A proline flanked by glycine and glutamine sits in a loop of the target, a beta/gamma crystallin 'Greek key' domain-containing protein from Streptomyces, and two tryptophans of the starting nanobody (VHH) rest against it. All structures and binding outcomes described here are computed predictions, and none comes from an assay.

The target sequence is: MRIRRTLRTAITSTVMTGVFVLGTGVASASSFLSWEGPQNTGRAKEVFACGCNNIDPNFRAAYRFKHTGQDATMYNQDNCQGQSHFTFHGSQESRDPFGWRSVFFHC

The starting nanobody is: EVQLVESGGGVVQPGGSLRLSCAASGFTISDYSMSWVRQAPGKGPEWVSWIRGSNGKTFYADSVKGRFTISRDNSKNTLYLQMNSLRPEDTALYYCARDSGRPGPRGYDYSSQGTLVTVSS

Structure prediction before any mutation:
């Protein structure tokens, strides 16, 4: 599937963080794909920039975390605020809704 | 105290229709996303349909898409499942479930007891 990842991934995420516009290594890390509906129904969005990424509130009904080098820490608030809830150390997915609002990739 | 009480199950011939209701108490139904789940004899739970609390957008398992419709009536605090064109393979215990909104995998925190739907000729 040629989803949003391949066309917009590196540039969009780098711009969103505002730290490095040209950081190609920013896009090669682990990624967090999430869906509008349970059981991977509806559209999907992917985030993968190093550091904090907010998860679209309409895309919290299923997820796939792909671990290709970086761990990811999940937060219950936007902007990776507050106490972290959970850290992924390996690939994992769920077809059920979740409550995380942001994800921090440890590069 | 949160409670979910379902009704509307029964025996119906193939091709028939049923409407299930799930009355919620102890919380406002539109504050939460809600699911219908079914469990056929000898099988595990199967997600059927989901309505997002914040905007009412609906989603369906492929096996029921086009035949089933999830809806809610916020004034009655009640979730519905309209089931049309029923088939024998739709025979199951149907229950509604509230998404907790909690982090992590599967986030249902309350479910109803279930109502039996039997589709047989």
């Amino acid at each position: 599937m040629r989803i949003r990842r391949t066309l917009r991934t590196a540039i969009t995420s780098t711009v969103m963080t505002g730290v490095f516009v040209l950081g190609t290594g920013v896009a090669s890390a682990s990624s967090f794909l999430s869906w509008e509906g349970p059981q991977n129904t509806g559209r999907a969005k992917e985030v993968f920039a190093c550091g904090c990424n907010n998860i679209d509130p309409n895309f919290r009904a299923a997820y796939r975390f792909k671990h290709t080098g970086q761990d990811a820490t999940m937060y219950n608030q936007d902007n990776c605020q507050g106490q972290s809830h959970f850290t992924f150390h390996g690939s994992q997915e769920s077809r059920d809704p979740f409550g995380w609002r942001s994800v921090f990739f440890h590069c | 105290e949160v409670q979910l009480v379902e009704s509307g199950g029964g025996v119906v011939q193939p091709g028939g229709s049923l409407r299930l209701s799930c009355a919620a108490s102890g919380f406002t139904i539109s504050d939460y996303s809600m699911s219908w789940v079914r469990q056929a004899p000898g099988k595990g739970p199967e997600w059927v349909s989901w309505i997002r609390g914040s905007n009412g957008k609906t989603f369906y398992a492929d096996s029921v898409k086009g035949r089933f419709t999830i809806s809610r009536d916020n004034s009655k605090n009640t979730l519905y499942l309209q089931m049309n064109s029923l088939r024998p393979e739709d025979t199951a215990l149907y229950y509604c479930a509230r998404d907790s909104g909690r982090p992590g995998p599967r986030g249902y925190d309350y479910s109803s007891q279930g109502t039996l739907v039997t589709v047989s000729s």

Residues are numbered sequentially along each chain, without an antibody scheme, which makes that proline Pro38 of the target. Each variant is built on, and compared with, the best design so far, called the template. Mutations are always in the binder.

The first variant, N55L, replaces an asparagine that only grazes target Asn58. Per the model, it probably impairs recognition of the target. Leu55 finds no lasting partner, and binder Trp47 loses contact with target Thr41. A polar side chain may be the better neighbour for Asn58.

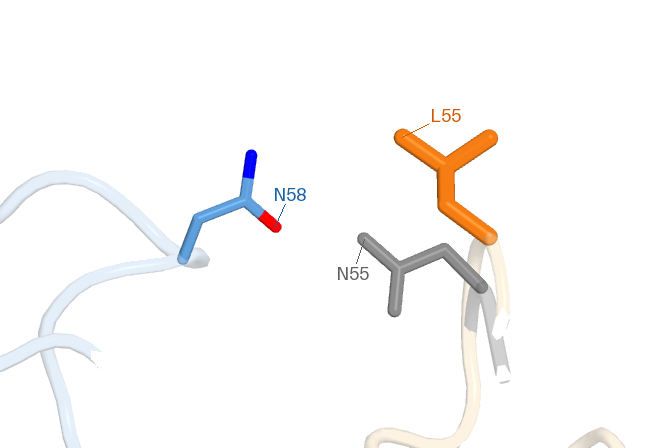
N55L is shown beside target Asn58, with the old side chain in gray, the new one in orange and target residues in blue. These views use one predicted model apiece and draw its polar contacts as dashes; the description keeps to bonds found in a majority of the models.

R106S shortens an arginine that lies against target Asp96. With it applied, predicted binding is maintained. Ser106 merely brushes target Pro97, so the arginine's contact seems to contribute little in this template, which stays unchanged.

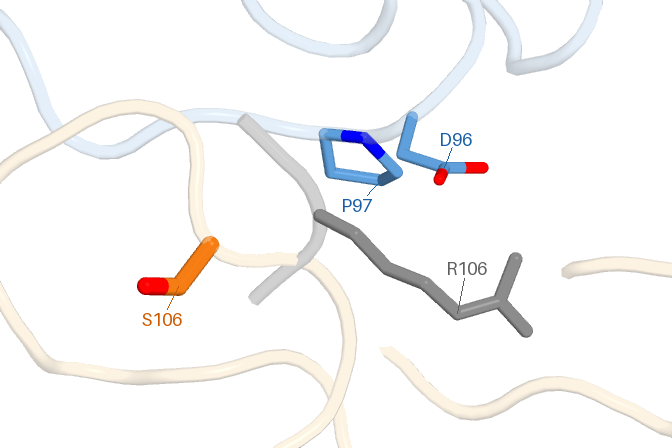
R106S is shown with target Asp96 and Pro97.

G104E places an acidic side chain where glycine lightly touches target His85, Phe98 and Trp100. The computed affinity, set against the template, comes out even. Glu104 leans on target Trp100 without evident benefit and is not adopted.

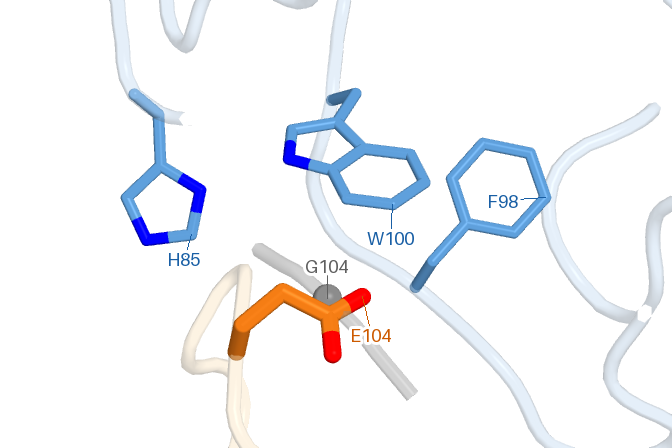
G104E is shown with target His85, Phe98 and Trp100.

F59D removes a phenyl ring spread across target Glu36, Gly37, Thr41 and Gly42. The variant is predicted to lose a great deal of affinity, and the binder can no longer be placed reliably. Aspartate presumably cannot cover this glycine-rich loop as a flat ring does, and its charge may repel Glu36.

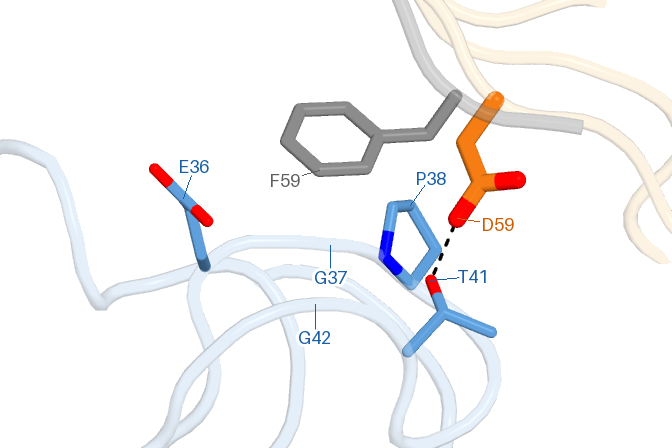
F59D is shown with target Glu36, Gly37, Pro38, Thr41 and Gly42.

P103L exchanges a proline resting on target Asn76 and His85. According to the model, recognition probably remains intact. Leu103 keeps both contacts and also reaches target Trp100, suggesting that another nonpolar residue can serve here. The template retains proline.

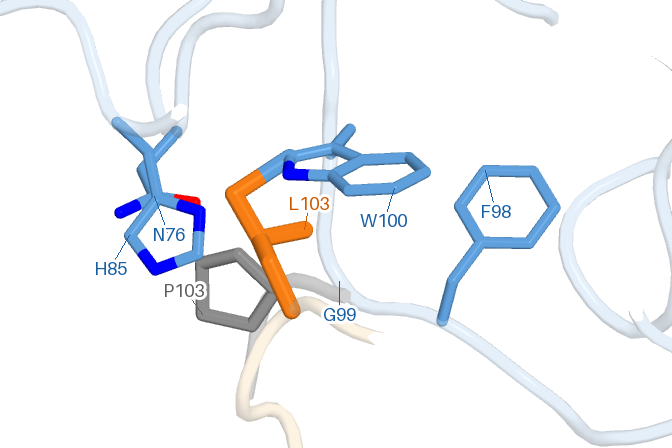
P103L is shown with target Asn76, His85, Phe98, Gly99 and Trp100.

R52Q alters an arginine that hydrogen-bonds to the backbone of target Glu36 and Asn58 and lies along the latter. With this mutation, modelled binding is reduced. Gln52 bonds only to Asn58, probably because its shorter, neutral side chain cannot bridge the two loop segments.

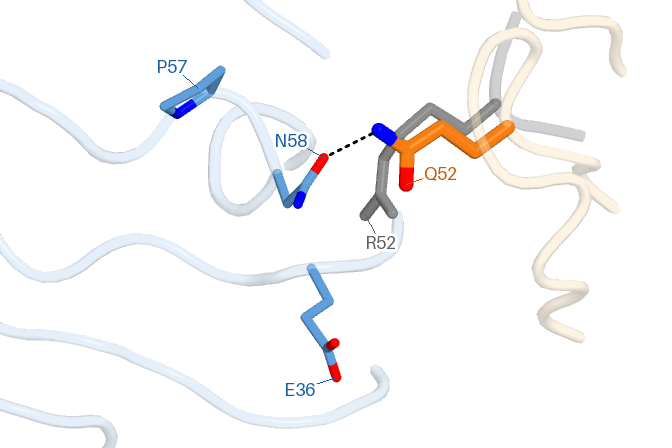
R52Q is shown with target Glu36, Pro57 and Asn58.

G107H adds an imidazole where glycine skims target Pro97. The predicted affinity comes out ahead of the template's. His107 settles against target Asp96 and hydrogen-bonds to it, a new polar contact that plausibly explains the gain. This variant becomes the template.

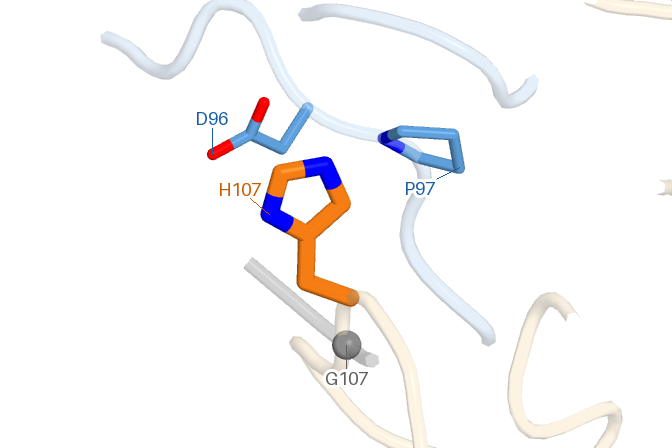
G107H is shown with target Asp96 and Pro97.

K57H replaces a lysine that forms a salt bridge with target Glu36. The variant keeps its computed affinity, although His57 makes no persistent contact and binder Trp47 parts from target Thr41. The bridge may be worth little, as is common for ion pairs near solvent. Lys57 stays in the template.

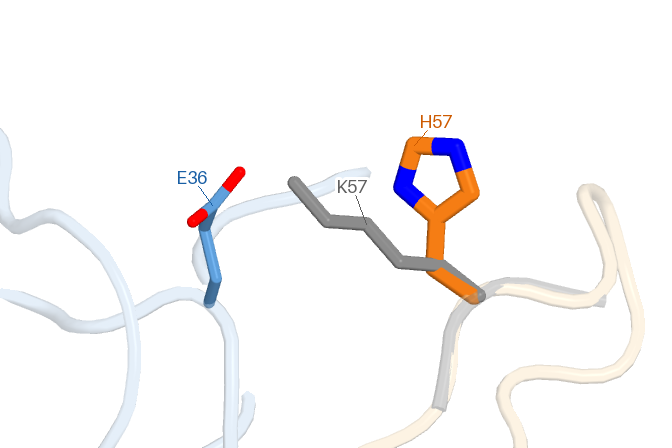
K57H is shown with target Glu36.

R52N puts asparagine in place of the arginine linking the backbones of target Glu36 and Asn58. Per the model, recognition is probably impaired. Like glutamine, Asn52 bonds to Asn58 alone, again suggesting that an amide lacks the reach and the multiple donors of arginine.

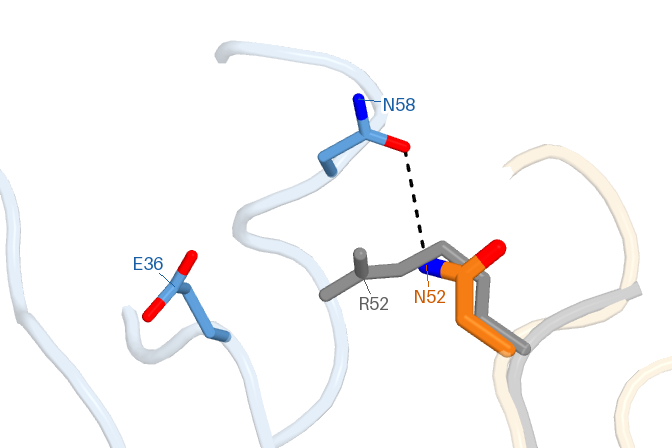
R52N is shown with target Glu36 and Asn58.

The next variant combines G101V, at a glycine with no stable target contact, and H107R, at the histidine bonded to target Asp96. With both applied, predicted binding is enhanced, and both enter the template. Val101 still has no steady partner, while Arg107 lies against Asp96 in a salt bridge. Binder Pro105 now meets target Tyr63 and Ser94, and binder Arg106 gains a backbone-to-backbone hydrogen bond with target Pro97. This loop, the binder's CDR3, seems better seated, though neither mutation can be credited alone.

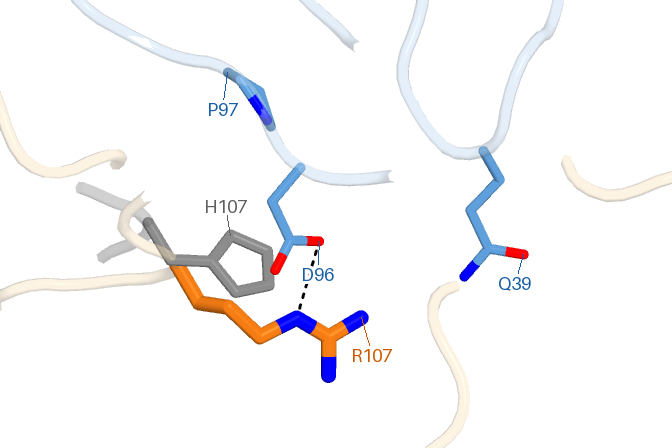
H107R is shown with target Gln39, Asp96 and Pro97.

R106K changes the residue whose backbone now bonds to target Pro97. Its modelled affinity comes out behind the template's. Lys106 holds no regular contact, binder Pro105 leaves target Tyr63, Ser94 and Trp100, and binder Lys57 approaches the like charge of target Arg43. Since serine was tolerated earlier, Arg106 may matter only in the loop's new arrangement, where positive charge alone appears insufficient.

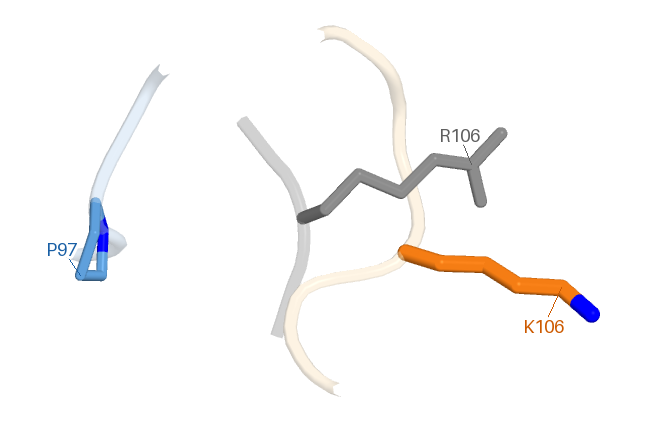
R106K is shown with target Pro97.

R107N substitutes a neutral amide for the arginine paired with target Asp96. The variant loses predicted affinity. Asn107 scarcely reaches Asp96, binder Pro105 separates from target Tyr63 and Ser94, and binder Lys57 again nears target Arg43. The cost could lie in how asparagine reshapes the loop, and need not come from the missing salt bridge.

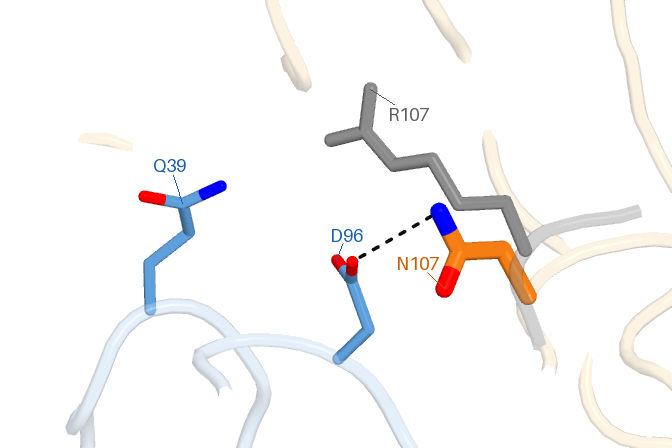
R107N is shown with target Gln39 and Asp96.

R52N is then tried in the current template, where Arg52 still spans the backbones of target Glu36 and Asn58. The model indicates that recognition probably suffers. Asn52 only grazes Asn58, and three binder residues each lose a target partner: Trp47 loses Thr41, Trp50 loses Pro97, and Pro105 loses Tyr63. Arg52 thus appears to steady the wider interface.

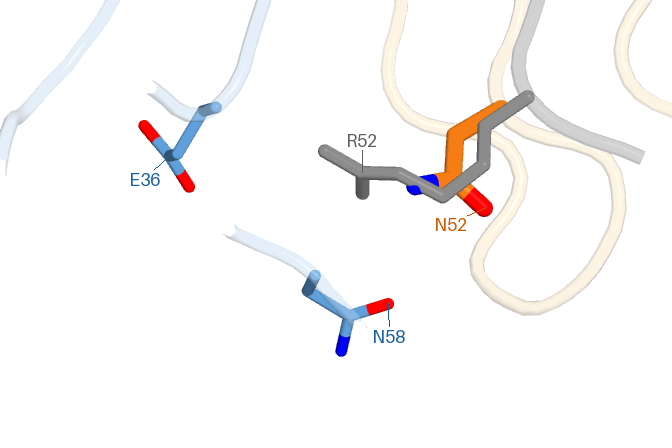
R52N is shown in this template with target Glu36 and Asn58.

R107G removes the whole side chain that pairs with target Asp96. With it applied, computed binding is maintained, although Gly107 has no lasting target contact. The salt bridge therefore looks dispensable here, and the contacts do not explain why glycine is tolerated when asparagine is not. The template keeps Arg107.

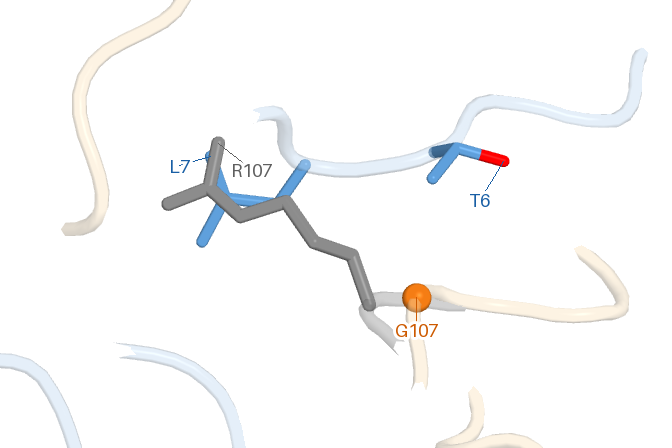
R107G is shown with target Thr6 and Leu7, with the old binder laid onto the new pose.

R102G removes an arginine that, in this template, only brushes target Gly99. The predicted affinity comes out ahead, and the mutation is carried forward. Gly102 touches Gly99 just as lightly, but binder Arg106 now rests on target Pro97 and Phe98. Meanwhile, binder Pro105 gives up target Tyr63 and Ser94, and binder Arg107 no longer lies against target Asp96. Glycine's flexibility may let the loop follow the target's backbone more closely.

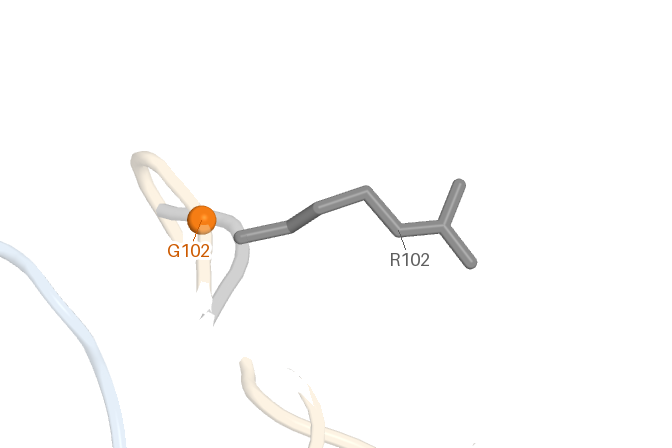
R102G is shown with no target residue close enough to be drawn.

P103R and G104Y are made together. Binder Pro103 contacts target Asn76 and His85 and shares a backbone hydrogen bond with target Trp100, as binder Gly104 does with target Gly99. The variant loses affinity in the model. Arg103 finds no stable partner, and Tyr104 lies against His85 and Trp100, but both backbone bonds disappear, along with that between binder Arg106 and target Pro97. Binder Arg107 pairs with target Asp96 without making up the loss. Disrupted backbone pairing is a likely cause, though the two mutations cannot be separated.

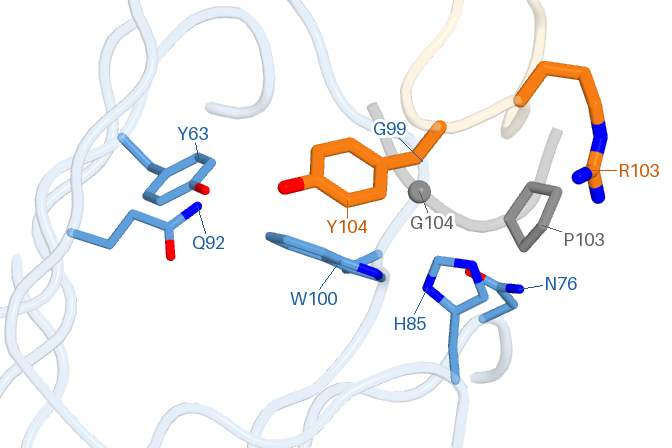
P103R and G104Y are shown with target Tyr63, Asn76, His85, Gln92, Gly99 and Trp100.

W50Y exchanges the indole covering target Gly37, Pro38, Ala61 and Pro97 for a phenol. Per the model, recognition is probably severely impaired. Tyr50 retains only Pro38, suggesting that a single ring is too small to span these separate stretches of the target.

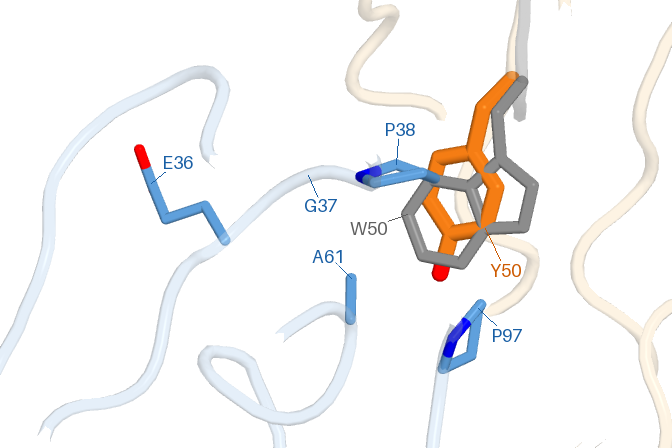
W50Y is shown with target Glu36, Gly37, Pro38, Ala61 and Pro97.

K57R and G104I jointly alter the lysine that pairs with target Glu36 near target Arg43, and the glycine bonded to the backbone of target Gly99. With both applied, binding is expected to be reduced. Arg57 keeps the same charged neighbours. Ile104 meets target His85 but loses the backbone bond, and binder Arg106 lets go of target Pro97 and Phe98, while binder Arg107 pairs with target Asp96. Although glutamate was tolerated at position 104 earlier, the rearranged loop may need glycine there; a contribution from K57R cannot be excluded.

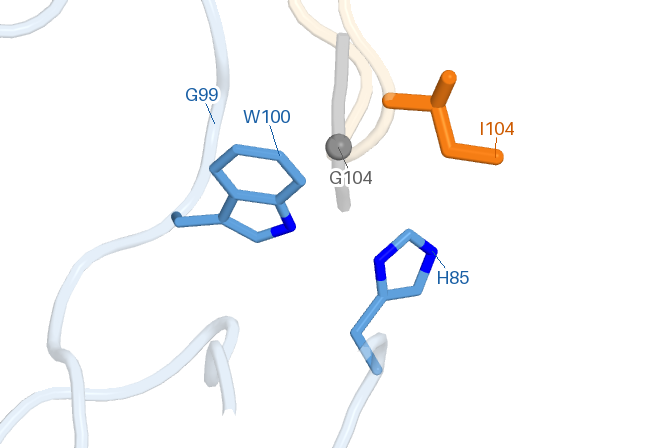
G104I is shown with target His85, Gly99 and Trp100.

The best design overall carries G101V, R102G and G107R, the last reached by way of histidine. Its predicted binding is far better than that of the starting nanobody, and its interface is modelled with confidence.

Its sequence is: EVQLVESGGGVVQPGGSLRLSCAASGFTISDYSMSWVRQAPGKGPEWVSWIRGSNGKTFYADSVKGRFTISRDNSKNTLYLQMNSLRPEDTALYYCARDSVGPGPRRYDYSSQGTLVTVSS

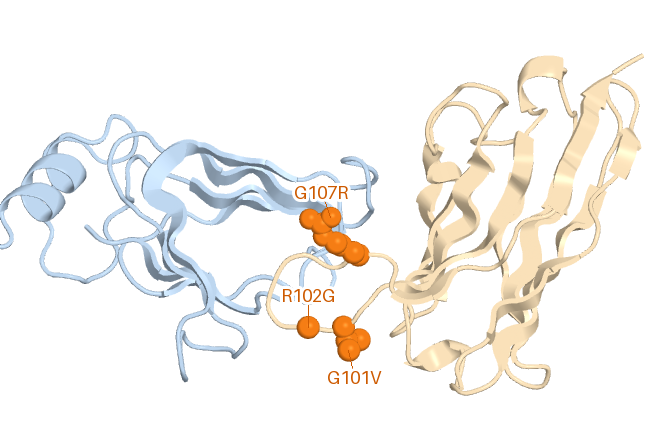
The final complex is shown with the target in pale blue, the binder in pale orange and the side chains that differ from the start as orange spheres.

Against this target, the predictions favor broad aromatic side chains over the loop around target Pro38. Binder Trp47, Trp50 and Phe59 provide them, and shrinking Trp50 to tyrosine or making Phe59 acidic brings the largest predicted losses. Beside them, binder position 52 calls for arginine, which reaches the backbones of both target Glu36 and Asn58 where shorter amides do not. Asparagine is preferred to leucine at binder position 55, while the salt bridge from binder Lys57 appears optional.

Along target Pro97 to Trp100, the predictions favor a CDR3 that pairs backbone with backbone through binder Pro103, Gly104 and Arg106, with Pro105 resting on the target's tryptophan and a glycine at binder position 102. Binder position 107 can engage target Asp96 through histidine or arginine, though that contact seems unnecessary in the later designs. Once the loop is seated, the changes to avoid are lysine at 106, asparagine at 107 and, probably, bulky replacements at 103 and 104 that trade backbone hydrogen bonds for side-chain contact.